Designing a nanobody against a LexA family protein

An isoleucine on a strand of the target, a LexA family protein from Erysipelotrichales, offers a binder both a nonpolar side chain and a backbone to pair with. Nearby loops carry acidic residues.

Target sequence: MPTSYKEYFANYAKGDSMIGAGINDGDLLVFEKTNVLDNGSIGAFCVDNEEAVCKRIRKSEQGLIMLLPANEKYDPIIVDVENTCFRIVGKLALVISKR

Starting nanobody: QVQLQESGGGLVMTGGSLRLSCAVSGRSLSDYAIAWFRQAPGKEREFVSGMTGRVGVTYSADSVKDRFTISRDKTKNTVYLQMNSLKPEDTAVYYCAAARVFYAGSGNYDRKYKYWGQGTQVTVSS

Modelled complex:
Amino acid sequence: MPTSYKEYFANYAKGDSMIGAGINDGDLLVFEKTNVLDNGSIGAFCVDNEEAVCKRIRKSEQGLIMLLPANEKYDPIIVDVENTCFRIVGKLALVISKR
Amino acid sequence: QVQLQESGGGLVMTGGSLRLSCAVSGRSLSDYAIAWFRQAPGKEREFVSGMTGRVGVTYSADSVKDRFTISRDKTKNTVYLQMNSLKPEDTAVYYCAAARVFYAGSGNYDRKYKYWGQGTQVTVSS
């Protein structure tokens, strides 16, 4: 039976931009390494070579990507497809909360 | 290097219109998200309107979305902000800014824009 090998990485959530998706500051987030995400998934993204951020991805047929917070206090990041200052680095697999 | 130059500011009566221009030089405006910010005296800089580089999709702050329209002319490498139905509350210095990614909204996103124009004053009198 053929198998695929999946790699994972973990990071701690910083801030409150994803509280509407059940992710709180300090939660341990486990991501599957991937550069492909389905529309509506939560993932990890590198923007402008800065530390990766956790957002929900929304794709349009016109070649736009929106990185959406799950908190009304924050606004989206909007990216043209194939922008070299943006990359998908992971798909959220597990959230581990304290308490 | 990207350079930005605003023009078109001035004094206008309440209810009037102005069109601001942001001339982009050094690089094609299609490679950048271009956004307008404004800052009134004693207030924090706030996002007004912006657009993506390649596709040209726009996003405007709720306070202006029914009165202000962002557009561009690729042949002149210039972005415009058409401001209609102006109110005294719109009085501010208006800046255009450029980033490789469109950070749409205020939320400290002004810090994400690496290239800025010098600003143009808009004054709306009653």
């Amino acid at each position: 039976m053929p198998t695929s090998y999946k790699e994972y990485f973990a990071n701690y959530a910083k801030g409150d931009s994803m509280i509407g998706a059940g992710i709180n500051d300090g939660d341990l987030l486990v991501f599957e390494k991937t550069n492909v995400l389905d529309n509506g998934s939560i993932g990890a993204f590198c923007v402008d070579n800065e530390e990766a951020v956790c957002k929900r991805i929304r794709k349009s047929e016109q070649g736009l990507i929106m990185l959406l917070p799950a908190n009304e206090k924050y606004d989206p990041i909007i990216v043209d497809v194939e922008n070299t200052c943006f990359r998908i680095v992971g798909k959220l697999a597990l959230v581990i909360s304290k308490r | 290097q990207v350079q930005l130059q605003e023009s078109g500011g001035g004094l206008v009566m309440t209810g009037g219109s102005l069109r601001l221009s942001c001339a982009v030089s050094g690089r094609s405006l299609s490679d950048y998200a271009i956004a307008w910010f404004r800052q009134a005296p004693g207030k924090e800089r706030e996002f007004v309107s912006g657009m993506t580089g390649r596709v040209g999709v726009t996003y405007s702050a709720d306070s202006v979305k029914d009165r202000f329209t962002i557009s561009r002319d690729k042949t002149k490498n210039t972005v415009y902000l058409q401001m209609n139905s102006l109110k005294p509350e719109d009085t501010a210095v208006y800046y255009c800014a450029a980033a490789r990614v469109f950070y749409a909204g205020s939320g400290n996103y002004d810090r994400k824009y690496k290239y800025w124009g010098q600003g143009t004053q808009v004054t709306v009198s009653s």

All structures and binding outcomes here are computer predictions, not measurements. Numbering runs sequentially along each chain, without an antibody scheme. Residues belong to the nanobody unless marked as the target's, and the parent sequence is the best design so far.

Problem: Asp31 in CDR1 has no lasting target contact. What follows from mutating aspartate 31 to serine?

Solution: The mutation is predicted to strengthen binding and joins the parent sequence. Ser31 grazes target Asn83, which gains a hydrogen bond from the Ser30 backbone. Arg54 now forms a salt bridge with target Asp80, while Thr52 loses contacts. Removing negative charge near an acidic site may help.

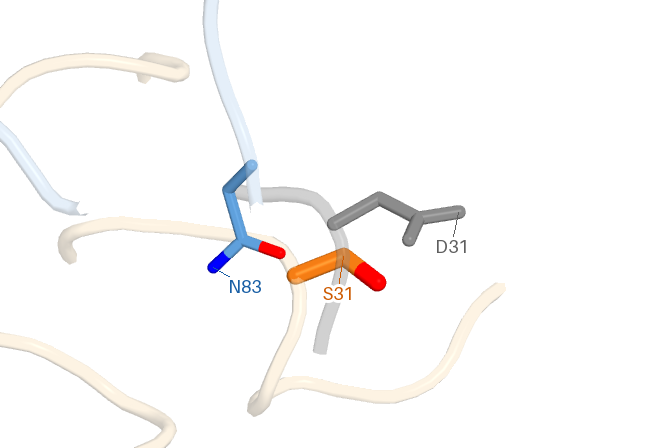
Aspartate 31 to serine beside target Asn83, with the old side chain gray, the new one orange and target residues blue. Each close-up shows one of several predicted models, with close polar atoms joined by dashes; the text counts only contacts that most of the models share.

Problem: Tyr103 in CDR3 rests against target Ile77. What does changing tyrosine 103 to leucine do?

Solution: The modelled interaction gets much weaker, and no reliable binding arrangement emerges. Leucine perhaps cannot replace a broad, flat ring.

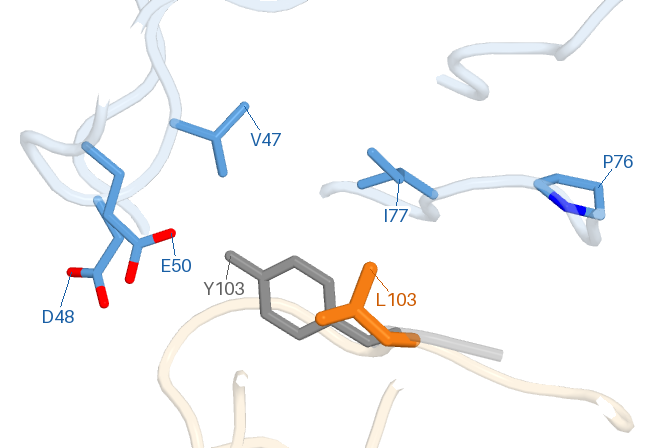
Tyrosine 103 to leucine, with target Val47, Glu50 and Ile77.

Problem: In CDR3, Arg100 brushes target Asn83 and Thr84, Val101 meets target Val47 and Thr84, Phe102 packs and pairs backbones with target Ile78, and Lys112 forms a salt bridge with target Glu50. What if we mutate arginine 100 to leucine, valine 101 to tryptophan, phenylalanine 102 to isoleucine and lysine 112 to asparagine?

Solution: Predicted binding weakens sharply, leaving the nanobody's placement uncertain. Crowding or the missing charge pair could contribute, but no mutation can be singled out.

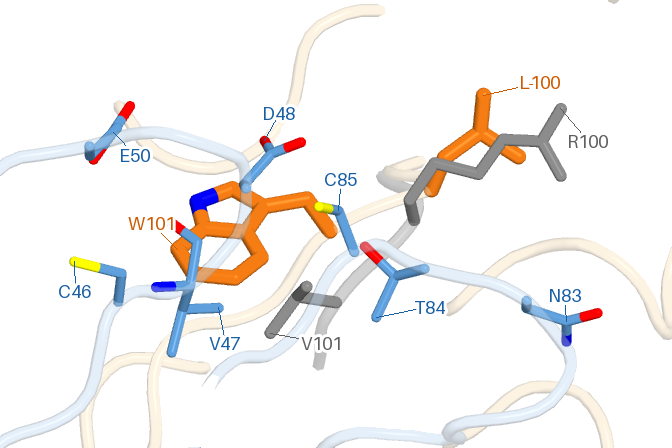
Valine 101 to tryptophan and arginine 100 to leucine, overlaid on the parent's pose near target Val47, Asp48 and Thr84.

Problem: Tyr103 still lies against target Ile77. How does tyrosine 103 to tryptophan fare?

Solution: Predicted binding is about the same, so the parent sequence stays. Tryptophan keeps that contact, suggesting that either aromatic side chain serves.

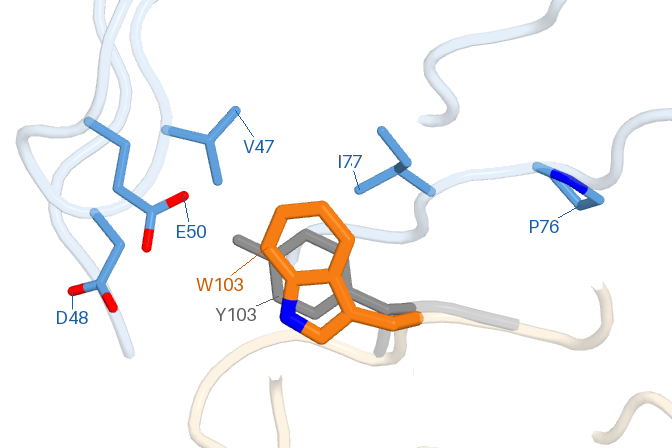
Tyrosine 103 to tryptophan, with target Val47, Glu50 and Ile77.

Problem: The backbone of Ser106 in CDR3 hydrogen-bonds to target Asp75. What comes of serine 106 to asparagine?

Solution: The modelled interaction hardly changes, and the mutant is set aside. The bond survives, probably because it needs no particular side chain.

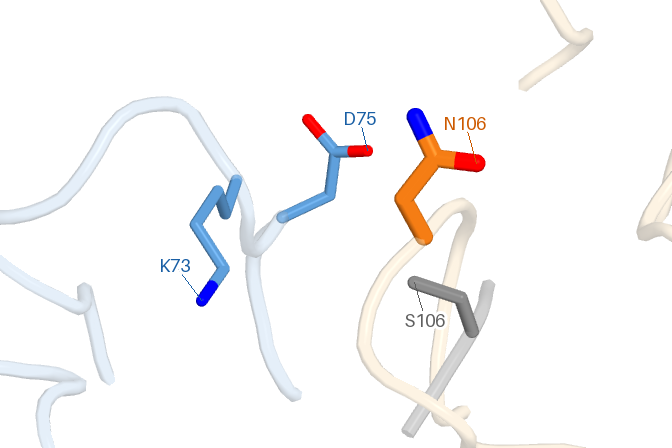
Serine 106 to asparagine, with target Lys73 and Asp75.

Problem: Val101 sits against target Val47 and Thr84. What happens with valine 101 to alanine?

Solution: Predicted binding holds level, and the parent sequence is retained. Alanine only skims these neighbors, but a new hydrogen bond from the Arg100 backbone to target Thr84 may compensate.

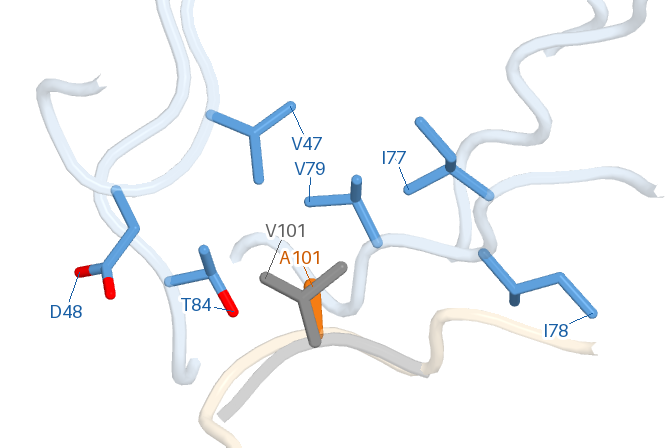
Valine 101 to alanine, with target Val47, Val79 and Thr84.

Problem: Tyr59 in CDR2 hydrogen-bonds to target Asp75 and packs against it and target Pro76, while Tyr109 in CDR3 grazes that stretch. Val101 contacts target Val47 and Thr84, and Tyr103 target Ile77. What about combining tyrosine 59 to leucine, valine 101 to alanine, tyrosine 103 to tryptophan and tyrosine 109 to methionine?

Solution: The modelled interaction gets stronger, and all four enter the parent sequence. Trp103 spans target Val47, Glu50 and Ile77, Leu59 retains target Pro76, and Met109 has no stable contact. Arg100 gains packing against target Asp48, although Ala104 and Ser106 lose backbone hydrogen bonds. Alanine may make room for tryptophan, but each was neutral alone, so the credit belongs to the set.

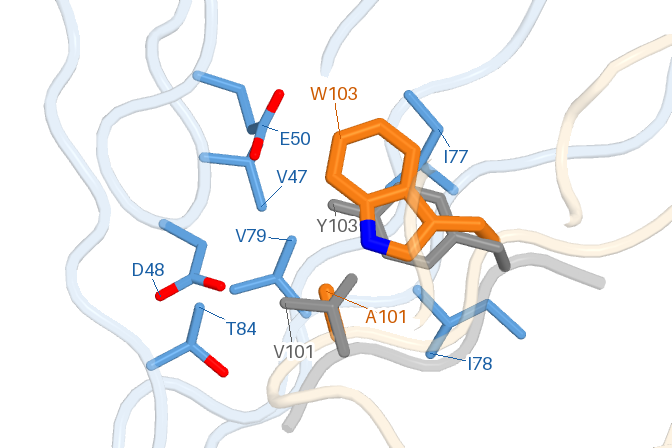
Valine 101 to alanine and tyrosine 103 to tryptophan, with target Val47, Glu50 and Ile77.

Problem: Gly105 in CDR3 lightly touches target Asp75. What does glycine 105 to alanine do?

Solution: It is predicted to weaken binding greatly. The light touch persists and Ser106 gains a hydrogen bond to the backbone of target Lys73, so contacts do not explain the loss. The loop may need glycine's backbone freedom.

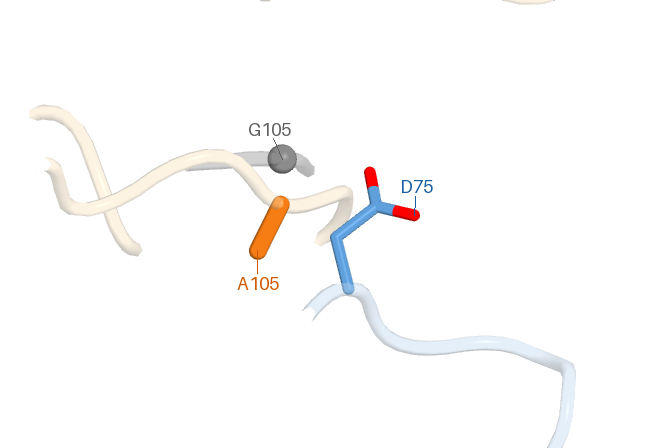
Glycine 105 to alanine beside target Asp75.

Problem: At the same spot beside target Asp75, how does glycine 105 to glutamate compare with the parent sequence?

Solution: The modelled interaction gets weaker, though less severely than with alanine. Glutamate leans on target Tyr74, which may partly repay the cost of losing glycine.

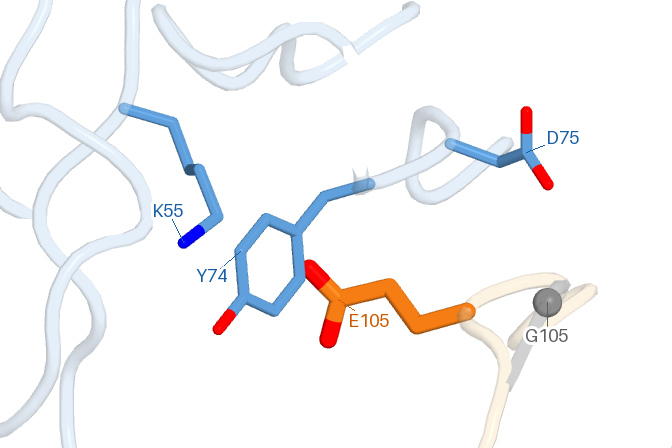
Glycine 105 to glutamate, with target Lys55, Tyr74 and Asp75.

Problem: Thr52 in CDR2 and Phe102 both contact target Ile78. Ser106 skims target Asp75, and Lys114 in CDR3 skims target Asp48 and Glu50. What results from threonine 52 to isoleucine, phenylalanine 102 to tyrosine, serine 106 to alanine and lysine 114 to glutamate?

Solution: Predicted binding becomes far weaker. Ile52 and Tyr102 still meet target Ile78, but the backbone pairing disappears, and Glu114 makes no lasting contact. The lost pairing and charge repulsion are plausible causes that this mutant cannot separate.

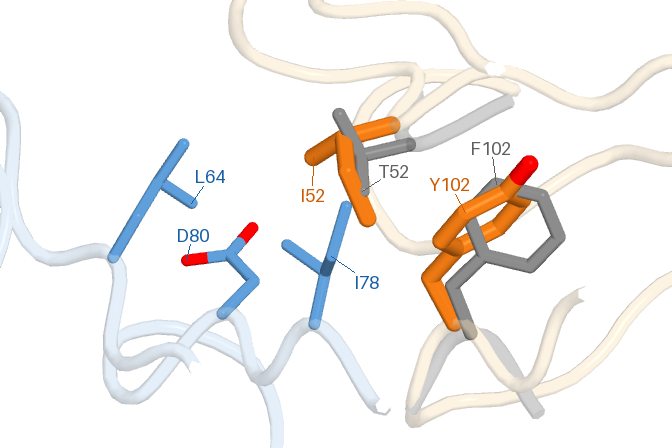
Phenylalanine 102 to tyrosine and threonine 52 to isoleucine, with target Leu64, Ile78 and Asp80.

Problem: Ala101 brushes target Val47, Ile77, Ile78, Val79 and Thr84. What is the effect of alanine 101 to serine?

Solution: The modelled interaction weakens greatly. Serine makes similar faint contacts, while Arg100 stops packing against target Asp48. A hydroxyl is probably costly to bury in these mostly nonpolar surroundings, which accept valine and alanine.

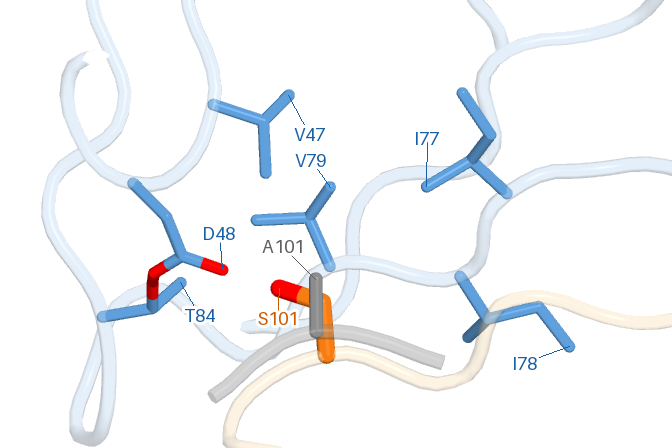
Alanine 101 to serine, with target Val47, Asp48 and Val79.

Problem: The Ser30 backbone in CDR1 bonds to target Asn83, Thr52 meets target Ile78, Val57 in CDR2 meets target Leu64, and Gly105 grazes target Asp75. What follows from serine 30 to glycine, threonine 52 to isoleucine, valine 57 to aspartate and glycine 105 to threonine?

Solution: Together they are predicted to weaken binding severely, and no dependable complex appears. Losing Gly105 or placing a charge against leucine could be responsible.

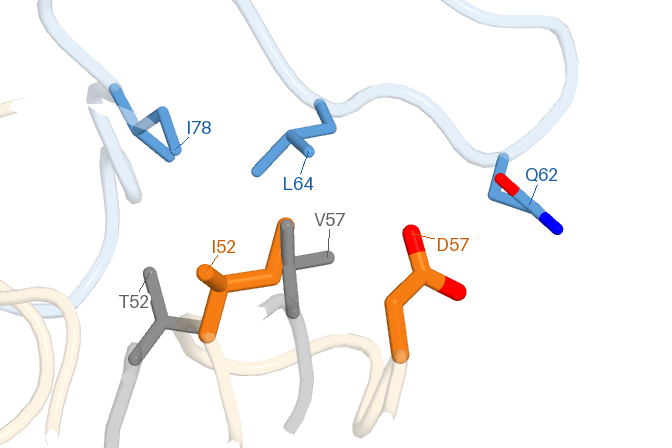
Threonine 52 to isoleucine and valine 57 to aspartate, with target Gln62, Leu64 and Ile78.

Problem: Arg54 in CDR2 forms salt bridges with target Asp80 and Glu82. Val57 contacts target Leu64, Arg100 target Asp48 and Thr84, and Ser106, faintly, target Asp75. How do arginine 54 to histidine, valine 57 to alanine, arginine 100 to asparagine and serine 106 to asparagine fare together?

Solution: The modelled interaction gets much weaker. His54 and Asn100 hydrogen-bond to target Glu82 and Asp48 respectively, and Ala57 still reaches target Leu64, but the salt bridges vanish. Neutral hydrogen bonds may replace positive charges poorly here, though the blame cannot be divided.

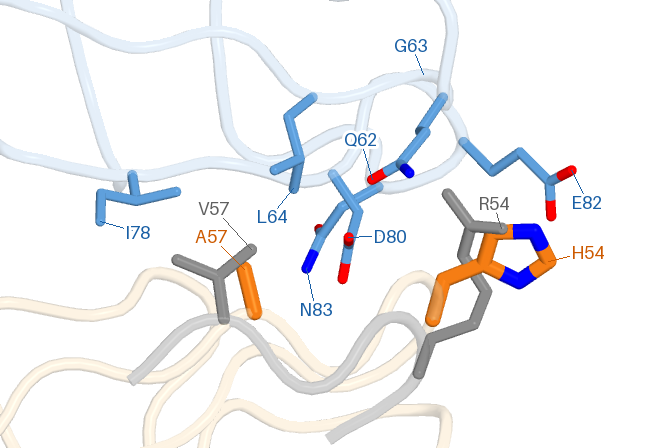
Arginine 54 to histidine and valine 57 to alanine, with target Leu64, Asp80 and Glu82.

Problem: In the current parent sequence, Ser106 only grazes target Asp75. What does serine 106 to asparagine do alone here?

Solution: It is predicted to strengthen binding and is carried forward. Asn106 has no persistent target contact, while Leu59 gains packing against target Asp75. The effect may be indirect, through loop shape, which would fit its neutrality in the earlier background.

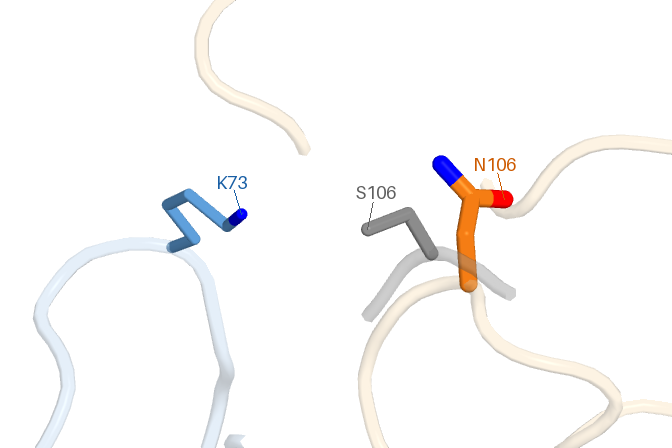
Serine 106 to asparagine near target Lys73.

Problem: Trp103 covers target Val47, Glu50 and Ile77. What happens with tryptophan 103 to leucine?

Solution: Predicted binding weakens steeply. Leu103 instead packs and pairs backbones with target Ile78, and Arg100 loses its hold on target Asp48 and Thr84. The loop appears to shift without an aromatic ring here.

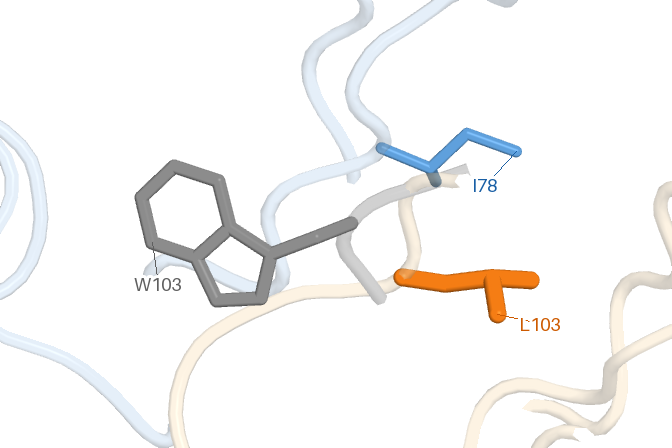
Tryptophan 103 to leucine near target Ile78, with the parent overlaid on the mutant's pose.

Problem: Phe102 engages target Ile78 through both ring and backbone. What does phenylalanine 102 to lysine do?

Solution: The modelled interaction gets far weaker, with no trustworthy placement. A flexible, charged side chain probably covers isoleucine poorly.

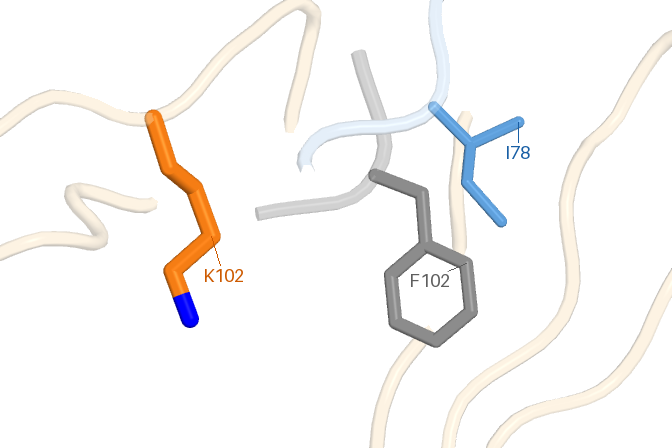
Phenylalanine 102 to lysine, overlaid on the parent's pose beside target Ile78.

The best design carries Ser31, Leu59, Ala101, Trp103, Asn106 and Met109. Its interface is confidently modelled, and its predicted binding is much stronger than the starting nanobody's.

Final sequence: QVQLQESGGGLVMTGGSLRLSCAVSGRSLSSYAIAWFRQAPGKEREFVSGMTGRVGVTLSADSVKDRFTISRDKTKNTVYLQMNSLKPEDTAVYYCAAARAFWAGNGNMDRKYKYWGQGTQVTVSS

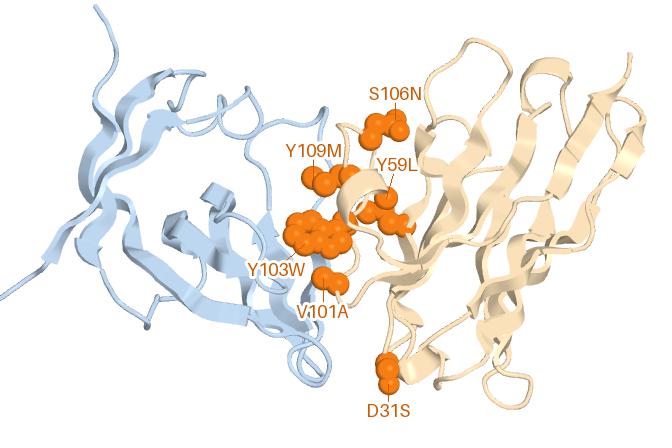
The final complex, with the target pale blue, the nanobody pale orange and side chains that differ from the start as orange spheres.

The predictions favor a nonpolar center: Phe102 paired with target Ile78, an aromatic side chain at 103, a small nonpolar one at 101, and Val55 and Val57 against target Leu64. Around it they favor positive residues facing acidic loops, with Arg54 at target Asp80 and Glu82, Arg100 at target Asp48, and Lys112 at target Glu50. Serine is preferred to aspartate at 31, while asparagine at 106 helps depending on its background. They disfavor leucine at 103, lysine at 102, serine at 101 and replacing Gly105.